The binder covered a largely helical surface of a pyridoxamine 5'-phosphate oxidase N-terminal domain-containing protein from Pseudomonadota, where exposed proline, alanine and leucine lay among charged side chains. All structures and outcomes here were computed from models of the interface, and none was measured.

Target sequence: MNARGPGPDRAAIAAMLAAHHTLTLATCRDSLPWAATVFFASDADFNLYFVSDRRTRHAQDMAACPEVALAIDADPDGWHAVRGLQVAGTATLVAGTDRPRVLALYLEKFASVKALFEQPRSADEKIIASRLQHTDFWCVRPDYIRLVDNSKGFGFRIEWRPGGATAASPG

Starting sequence of the 75-residue minibinder: SSEAEEELKAYWRVAKKMSPEIKRYLKDFMEDFIERNKDEFLPGAKERLENADFDELLGDEYDDEAFIDLFRRRR

Predicted structure:
């Protein structure tokens, strides 16, 4: 498999993105770091999309300094179960005619999570729709992704960069 | 056509591909989009979409120009 299509290493990253619903975003402005957890969706190019009100600190940080990092982790039962993604990338607002595509990706991912809230179609669903319409979507375009997977050996990792280059390293 | 018309057409194109549950959410977003951009669409455009058979609007009898023509402001 080549960089333009799914390979085993690329598929491992895609599987992690599909299996997780939140990311912890690290932002920085004036050398002051911040972290916030957001729900996210992703696309085939590993772009990461989330909503944030412009008044949140992380949205203000991204507007001032678009270079961000993020982590996607599970809480493991032990060292052998540690798996996670570490991402460095660039945050931009989702604009104009691209917004419907991003919204559909987001809704598609979170339709299954909505069932976990155990409410019939209700005023709450219309409130959620309204809030999404009034909140900006952000995109993190990845410049670098590392998958850490201790189930394949301590320190085992897969690295990815734009253009599809991947490399796997044993621990 | 305006940027608003292009965005509404983009909602329509995306909605055609989605499950019924997602189509319902996208319809709500399209109605809100029209209202927030009401100066770009004909008077009563939101109500026209609210009252439409959305599954028919998403059917094969419409292309994106036929769809947008239902909401486009006339001059």
């Amino acid at each position: 498999m080549n960089a333009r299509g799914p390979g085993p290493d690329r598929a491992a990253i895609a599987a992690m993105l599909a299996a997780h619903h939140t990311l912890t975003l690290a932002t920085c402005r004036d050398s002051l770091p911040w972290a916030a957890t957001v729900f996210f969706a992703s696309d085939a190019d590993f772009n990461l999309y989330f909503v944030s009100d412009r008044r949140t600190r992380h949205a203000q940080d991204m507007a001032a300094c678009p270079e961000v990092a993020l982590a996607i982790d599970a809480d493991p039962d032990g060292w052998h179960a540690v798996r996670g993604l570490q991402v460095a990338g660039t945050a931009t607002l989702v604009a104009g005619t691209d917004r419907p595509r991003v919204l559909a990706l987001y809704l598609e991912k979170f339709a299954s999570v909505k069932a976990l809230f155990e409410q019939p179609r209700s005023a709450d669903e219309k409130i959620i729709a309204s809030r999404l319409q009034h909140t900006d979507f952000w995109c993190v375009r990845p410049d670098y992704i590392r998958l850490v997977d201790n189930s394949k050996g301590f320190g085992f990792r897969i690295e990815w960069r734009p253009g599809g280059a991947t490399a796997a390293s044993p621990g | 056509s305006s940027e608003a018309e292009e965005e509404l057409k983009a909602y329509w194109r995306v909605a055609k591909k989605m499950s019924p549950e997602i189509k319902r959410y996208l319809k709500d977003f399209m109605e809100d989009f029209i209202e927030r951009n009401k100066d770009e669409f004909l008077p009563g455009a939101k109500e026209r979409l609210e009252n439409a058979d959305f599954d028919e609007l998403l059917g094969d009898e419409y292309d994106d120009e036929a769809f947008i023509d239902l909401f486009r402001r006339r001059r």

At the outset, the binder's first helix placed E7, A10, Y11 and V14 around target P100, and M18, in the following loop, rested on target A104. The second helix laid I22, Y25, L26 and F29 across target L103 and L107, while binder E21 formed a salt bridge with target K114. Each round introduced substitutions into the parent sequence, meaning the best design so far, and was judged against it.

In round 1, Y25H was predicted to be detrimental to binding. The tyrosine, on the second helix, had lain against target L107 and K114. Histidine is smaller and more polar, perhaps a poor partner for leucine, but the variant could not be placed on the target with confidence.

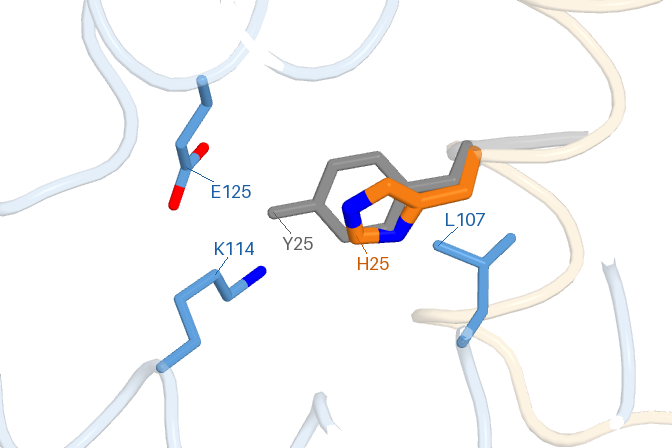
Y25H overlaid on the parent's pose near target L107 and K114, with the old side chain gray, the new one orange and target residues blue. These views use one predicted model apiece and draw its polar contacts as dashes; the text counts only contacts that most of the models share.

Round 2 tested R36H, and the computed verdict was an impaired binder. Binder R36, late in the second helix, had sat near the like charge of target R99. A mostly neutral histidine might have eased that repulsion, yet no reliable pose emerged, and the contacts left the loss unexplained.

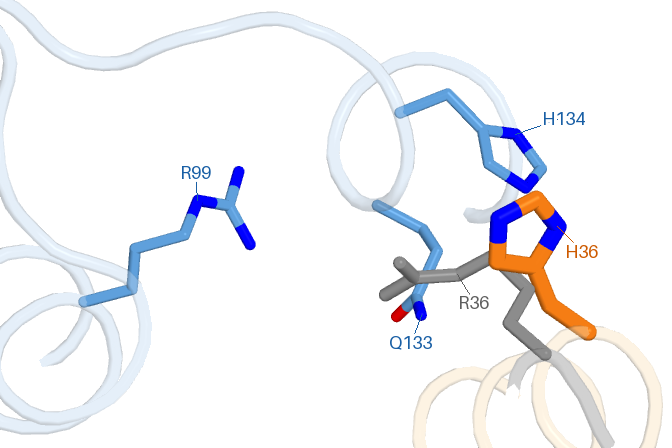
R36H with target R99, Q133 and H134.

For E6R/I22H in round 3, the short version was likely worse binding. Binder E6, on the first helix, had only grazed target T97, whereas I22 had leaned on target L107. A polar ring in that hydrophobic contact was a plausible cause, although the pose was uncertain and the two substitutions could not be separated.

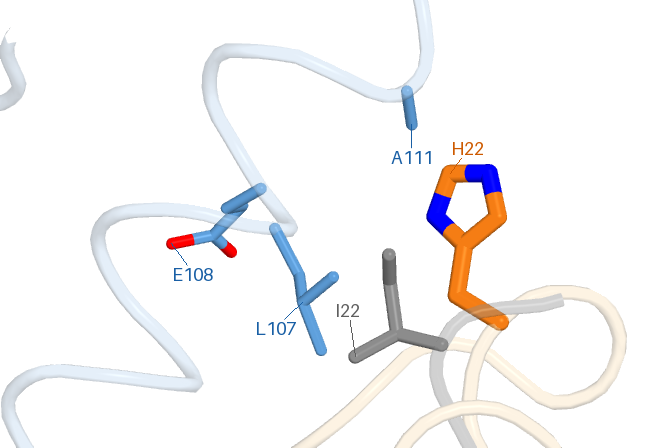
I22H overlaid on the parent's pose, with target L107, E108 and A111.

In round 4, F29L/E40D drew a prediction of weakened binding. Binder F29 had spanned target L103, L107, L132 and Q133, while E40, in a loop, had no lasting contact. Leucine may have been too small to replace the ring, but the variant lacked a dependable pose and neither change was tested alone.

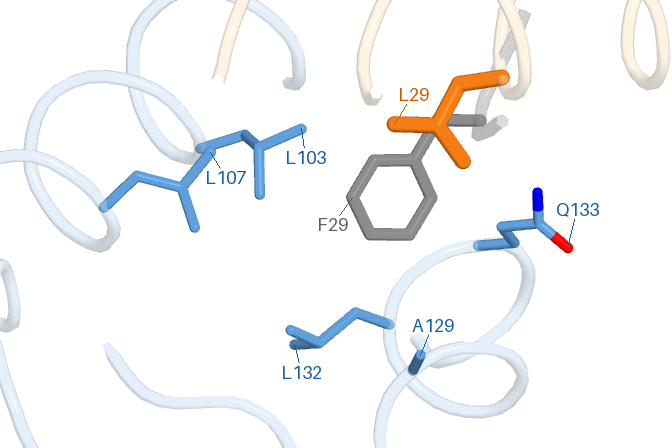
F29L among target L103, L107, L132 and Q133.

Binding-wise, the Y25F variant of round 5 was modelled as impaired. Phenylalanine kept the ring that had met target L107 and K114 and lacked only the hydroxyl. The placement was again uncertain, so the cause was unclear, but simply making this ring less polar did not help.

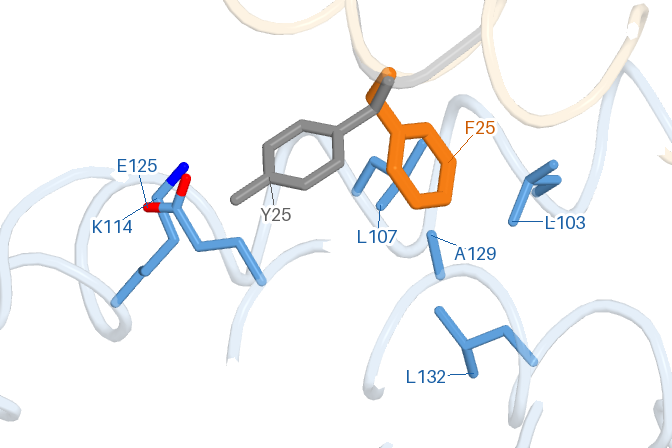
Y25F overlaid on the parent's pose, with target L107, K114 and E125.

Once I22M was made in round 6, the predicted interaction was undermined. Methionine is hydrophobic too, but longer and more flexible than the isoleucine that had touched target L107. Shape may therefore have mattered, though no trustworthy pose was available to show it.

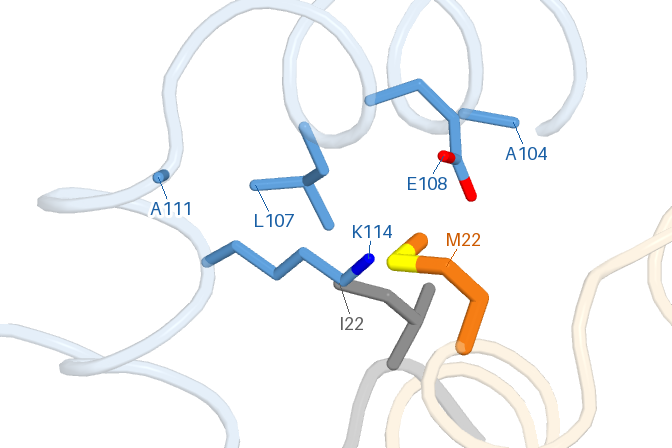
I22M with target A104, L107 and E108.

In round 7, A10V was expected to be strongly detrimental to binding. The alanine had sat directly against target P100, and the variant found no convincing pose. Valine's two extra methyl groups may have crowded that close approach, and its branching also suits a helix less well.

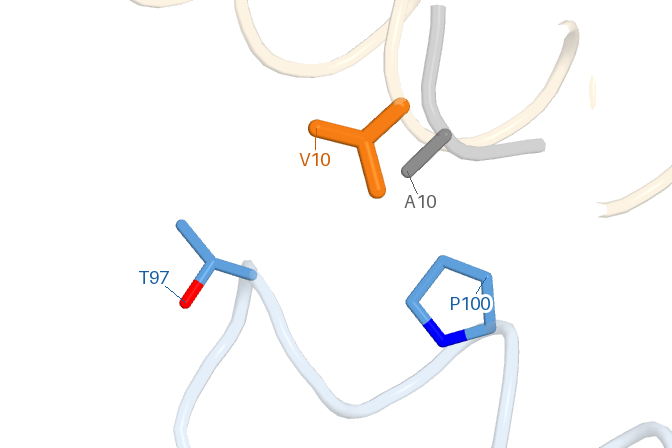
A10V facing target T97 and P100.

Round 8 tested E21R/Y25L, and the computed verdict was an improved binder. Binder position 21 traded its salt bridge with target K114 for one with target E125, and added a hydrogen bond to the backbone of target A111. Binder L25 kept the contact with target L107 and now met E125 in place of K114. Arginine's reach and charge suited the acidic partner, and leucine offered compact nonpolar packing, but neither could be credited alone. The pair became part of the parent sequence.

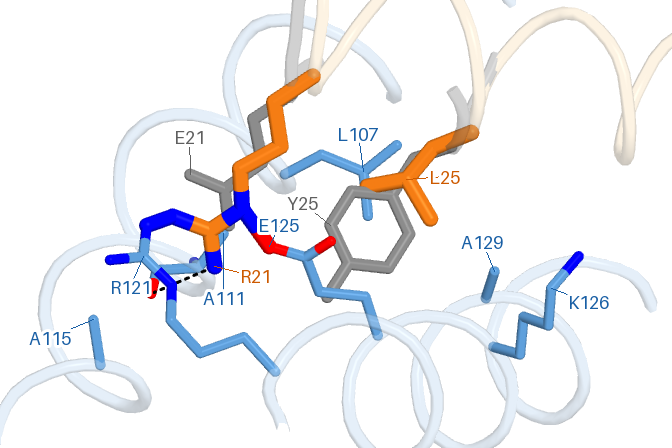
E21R/Y25L with target L107, A111 and E125.

For I22L in round 9, the outlook was likely worse binding. Leucine retained the contact with target L107 and added target E108 and A111, while binder M18 also reached L107. These extra contacts did not explain the decline. Together with the methionine result, it suggested a preference for isoleucine's particular shape.

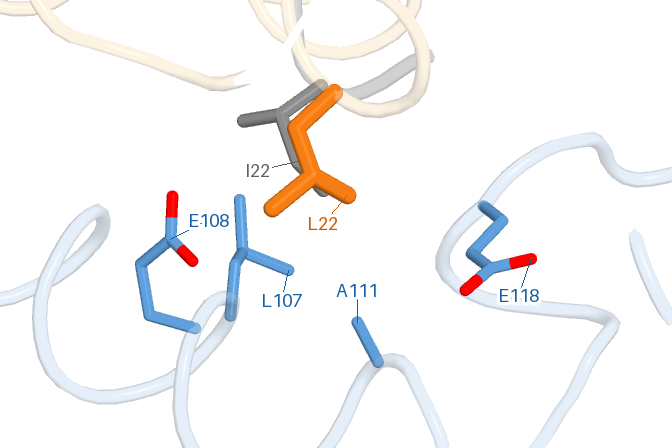
I22L beside target L107, E108 and A111.

In round 10, E7D/A10E drew a prediction of greatly weakened binding. Binder E7 had lain against target G96, and A10 against target P100, but the variant had no credible pose. A larger, charged residue at position 10 fitted the crowding proposed for valine, although shortening residue 7 could also have contributed.

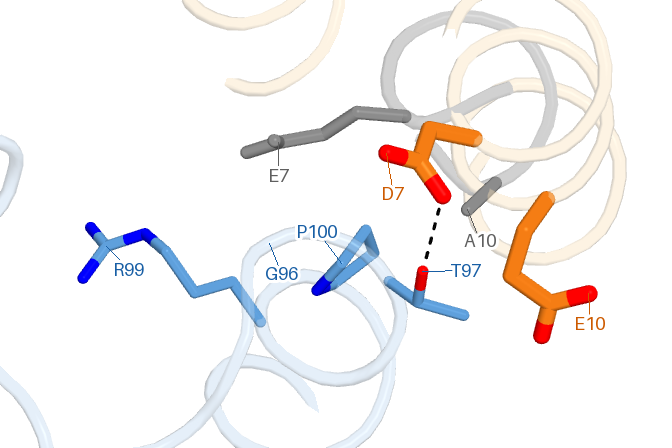
E7D/A10E near target G96, T97 and P100.

Binding-wise, the D28E variant of round 11 was modelled as impaired. In the parent, binder D28 on the second helix had formed a salt bridge with target K126. Glutamate carried the same charge but held no consistent contact, so its extra methylene probably put the carboxylate out of position.

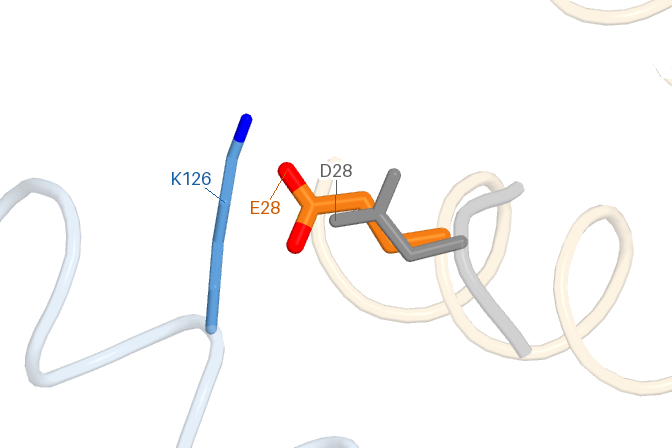
D28E and target K126.

Once E7K was made in round 12, the predicted interaction was severely undermined. The glutamate had rested on target G96, whereas the lysine variant could not be positioned reliably. Bringing a positive charge toward target R99 and R101 was one possible reason.

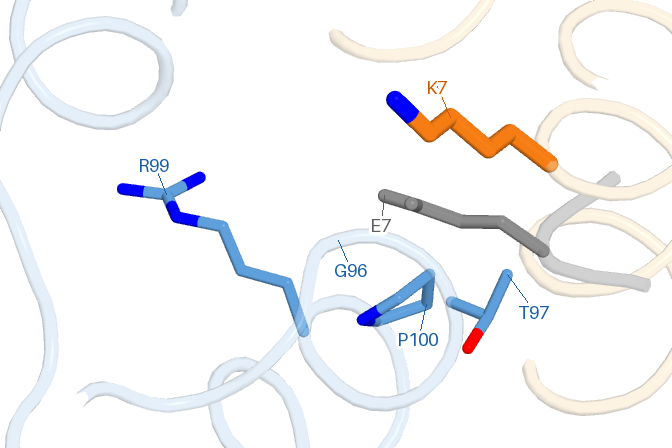
E7K with target G96, T97, R99 and P100.

In round 13, D32S was predicted to be beneficial for binding. Both aspartate and serine, on the second helix, lay against target Q133, so the contacts offered no clear explanation. A small neutral side chain may have been easier to shield from water than a carboxylate. The substitution was carried forward.

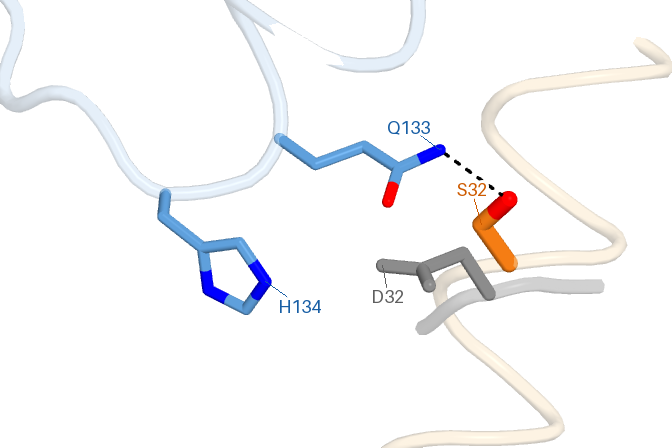
D32S beside target Q133 and H134.

Round 14 tested E7I, and the computed verdict was an improved binder. In the current parent, the glutamate had touched target G96 and P100, while isoleucine covered G96 and T97. Glycine leaves its backbone exposed, and a nonpolar side chain could plausibly cover it without the cost of burying a charge. That reading also fitted the poor results for the variants carrying lysine or aspartate here. E7I joined the parent sequence.

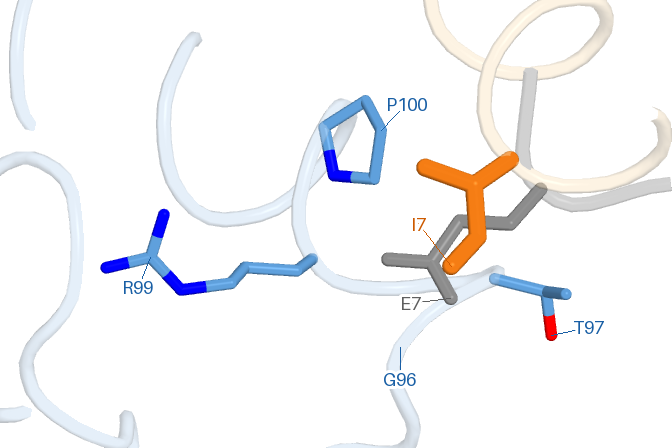
E7I with target G96, T97 and P100.

For E6K in round 15, the short version was likely no change in binding. Glutamate and lysine alike merely brushed target T97. This position on the rim of the interface seemed to tolerate either charge, and the parent kept E6.

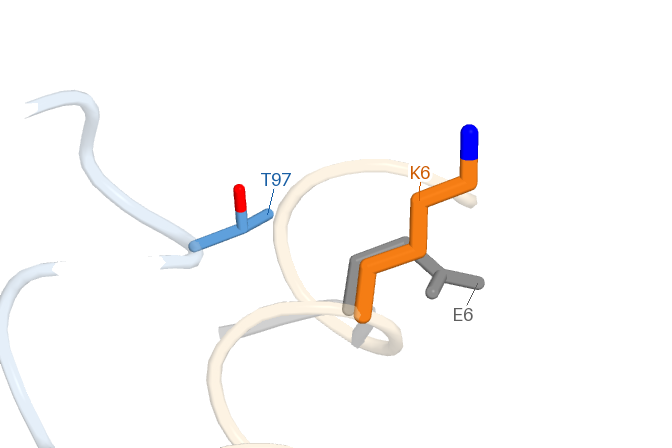
E6K next to target T97.

In round 16, L26N drew a prediction of greatly weakened binding. Binder L26 had made only light contact with target L107, and asparagine made no persistent contact. A new hydrogen bond from binder S19 to target E108 did not compensate. So small a lost contact hardly explained so large an effect, and the leucine may also have supported the packing of the binder's own helices.

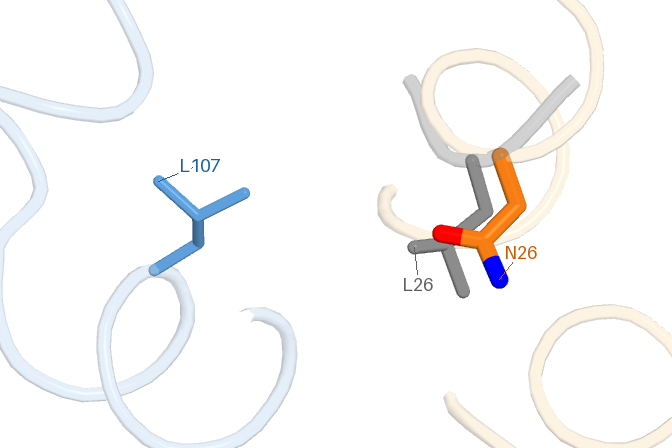
L26N and target L107.

Binding-wise, R36H, revisited on the current parent in round 17, was modelled as impaired. Binder R36 now lay against target H134 and hydrogen-bonded to it. Histidine kept both interactions, so the contacts did not account for the difference, but arginine had been preferred in both backgrounds.

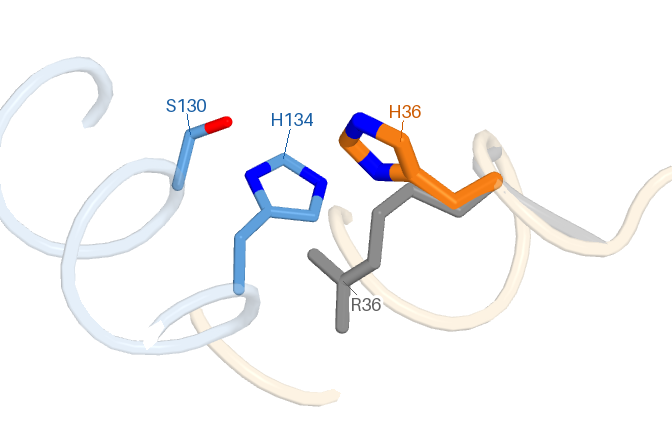
R36H with target S130 and H134, the parent overlaid on the variant's pose.

The best design overall carried E7I/E21R/Y25L/D32S. It was predicted to bind far better than the starting design, and its interface was modelled with confidence.

Final sequence: SSEAEEILKAYWRVAKKMSPRIKRLLKDFMESFIERNKDEFLPGAKERLENADFDELLGDEYDDEAFIDLFRRRR

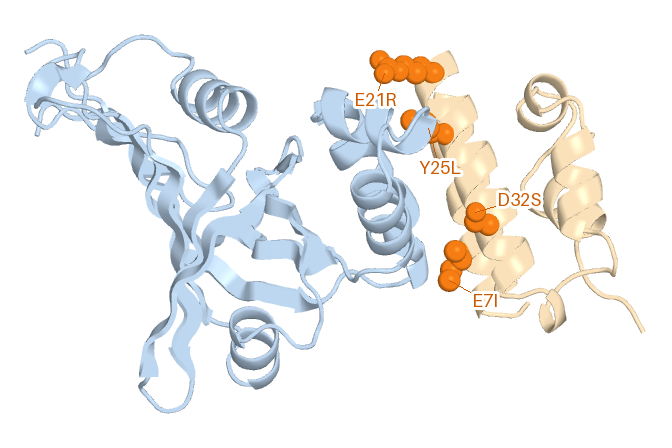
The whole final complex, with the target pale blue, the binder pale orange and the side chains that differ from the start as orange spheres.

Some partners had shifted along the way. In the final model, binder R21 formed its salt bridge with target E118 and lay against K114 despite their like charges. Binder L25 touched target L107, K114, F117 and E118, and binder F29 met target L103, F117 and Q133.

For this target, the predictions favored close, mostly nonpolar packing by two helices. On the first, that meant isoleucine at binder position 7 over target G96 and T97, and a small alanine at 10 against P100, flanked by Y11 and V14, which were never varied. On the second, it meant isoleucine at 22, leucines at 25 and 26 and, less certainly, phenylalanine at 29, around target L103, L107 and F117. The favored polar residues were arginine at 21 near a target glutamate (tested only together with L25), aspartate over glutamate at 28, serine at 32 by target Q133, and arginine at 36 by target H134. The models argued against charge at 7, added bulk at 10, and polar side chains at 22, 25 or 26. Even conservative exchanges often lowered predicted binding, so a side chain's shape appeared to matter alongside its chemical class.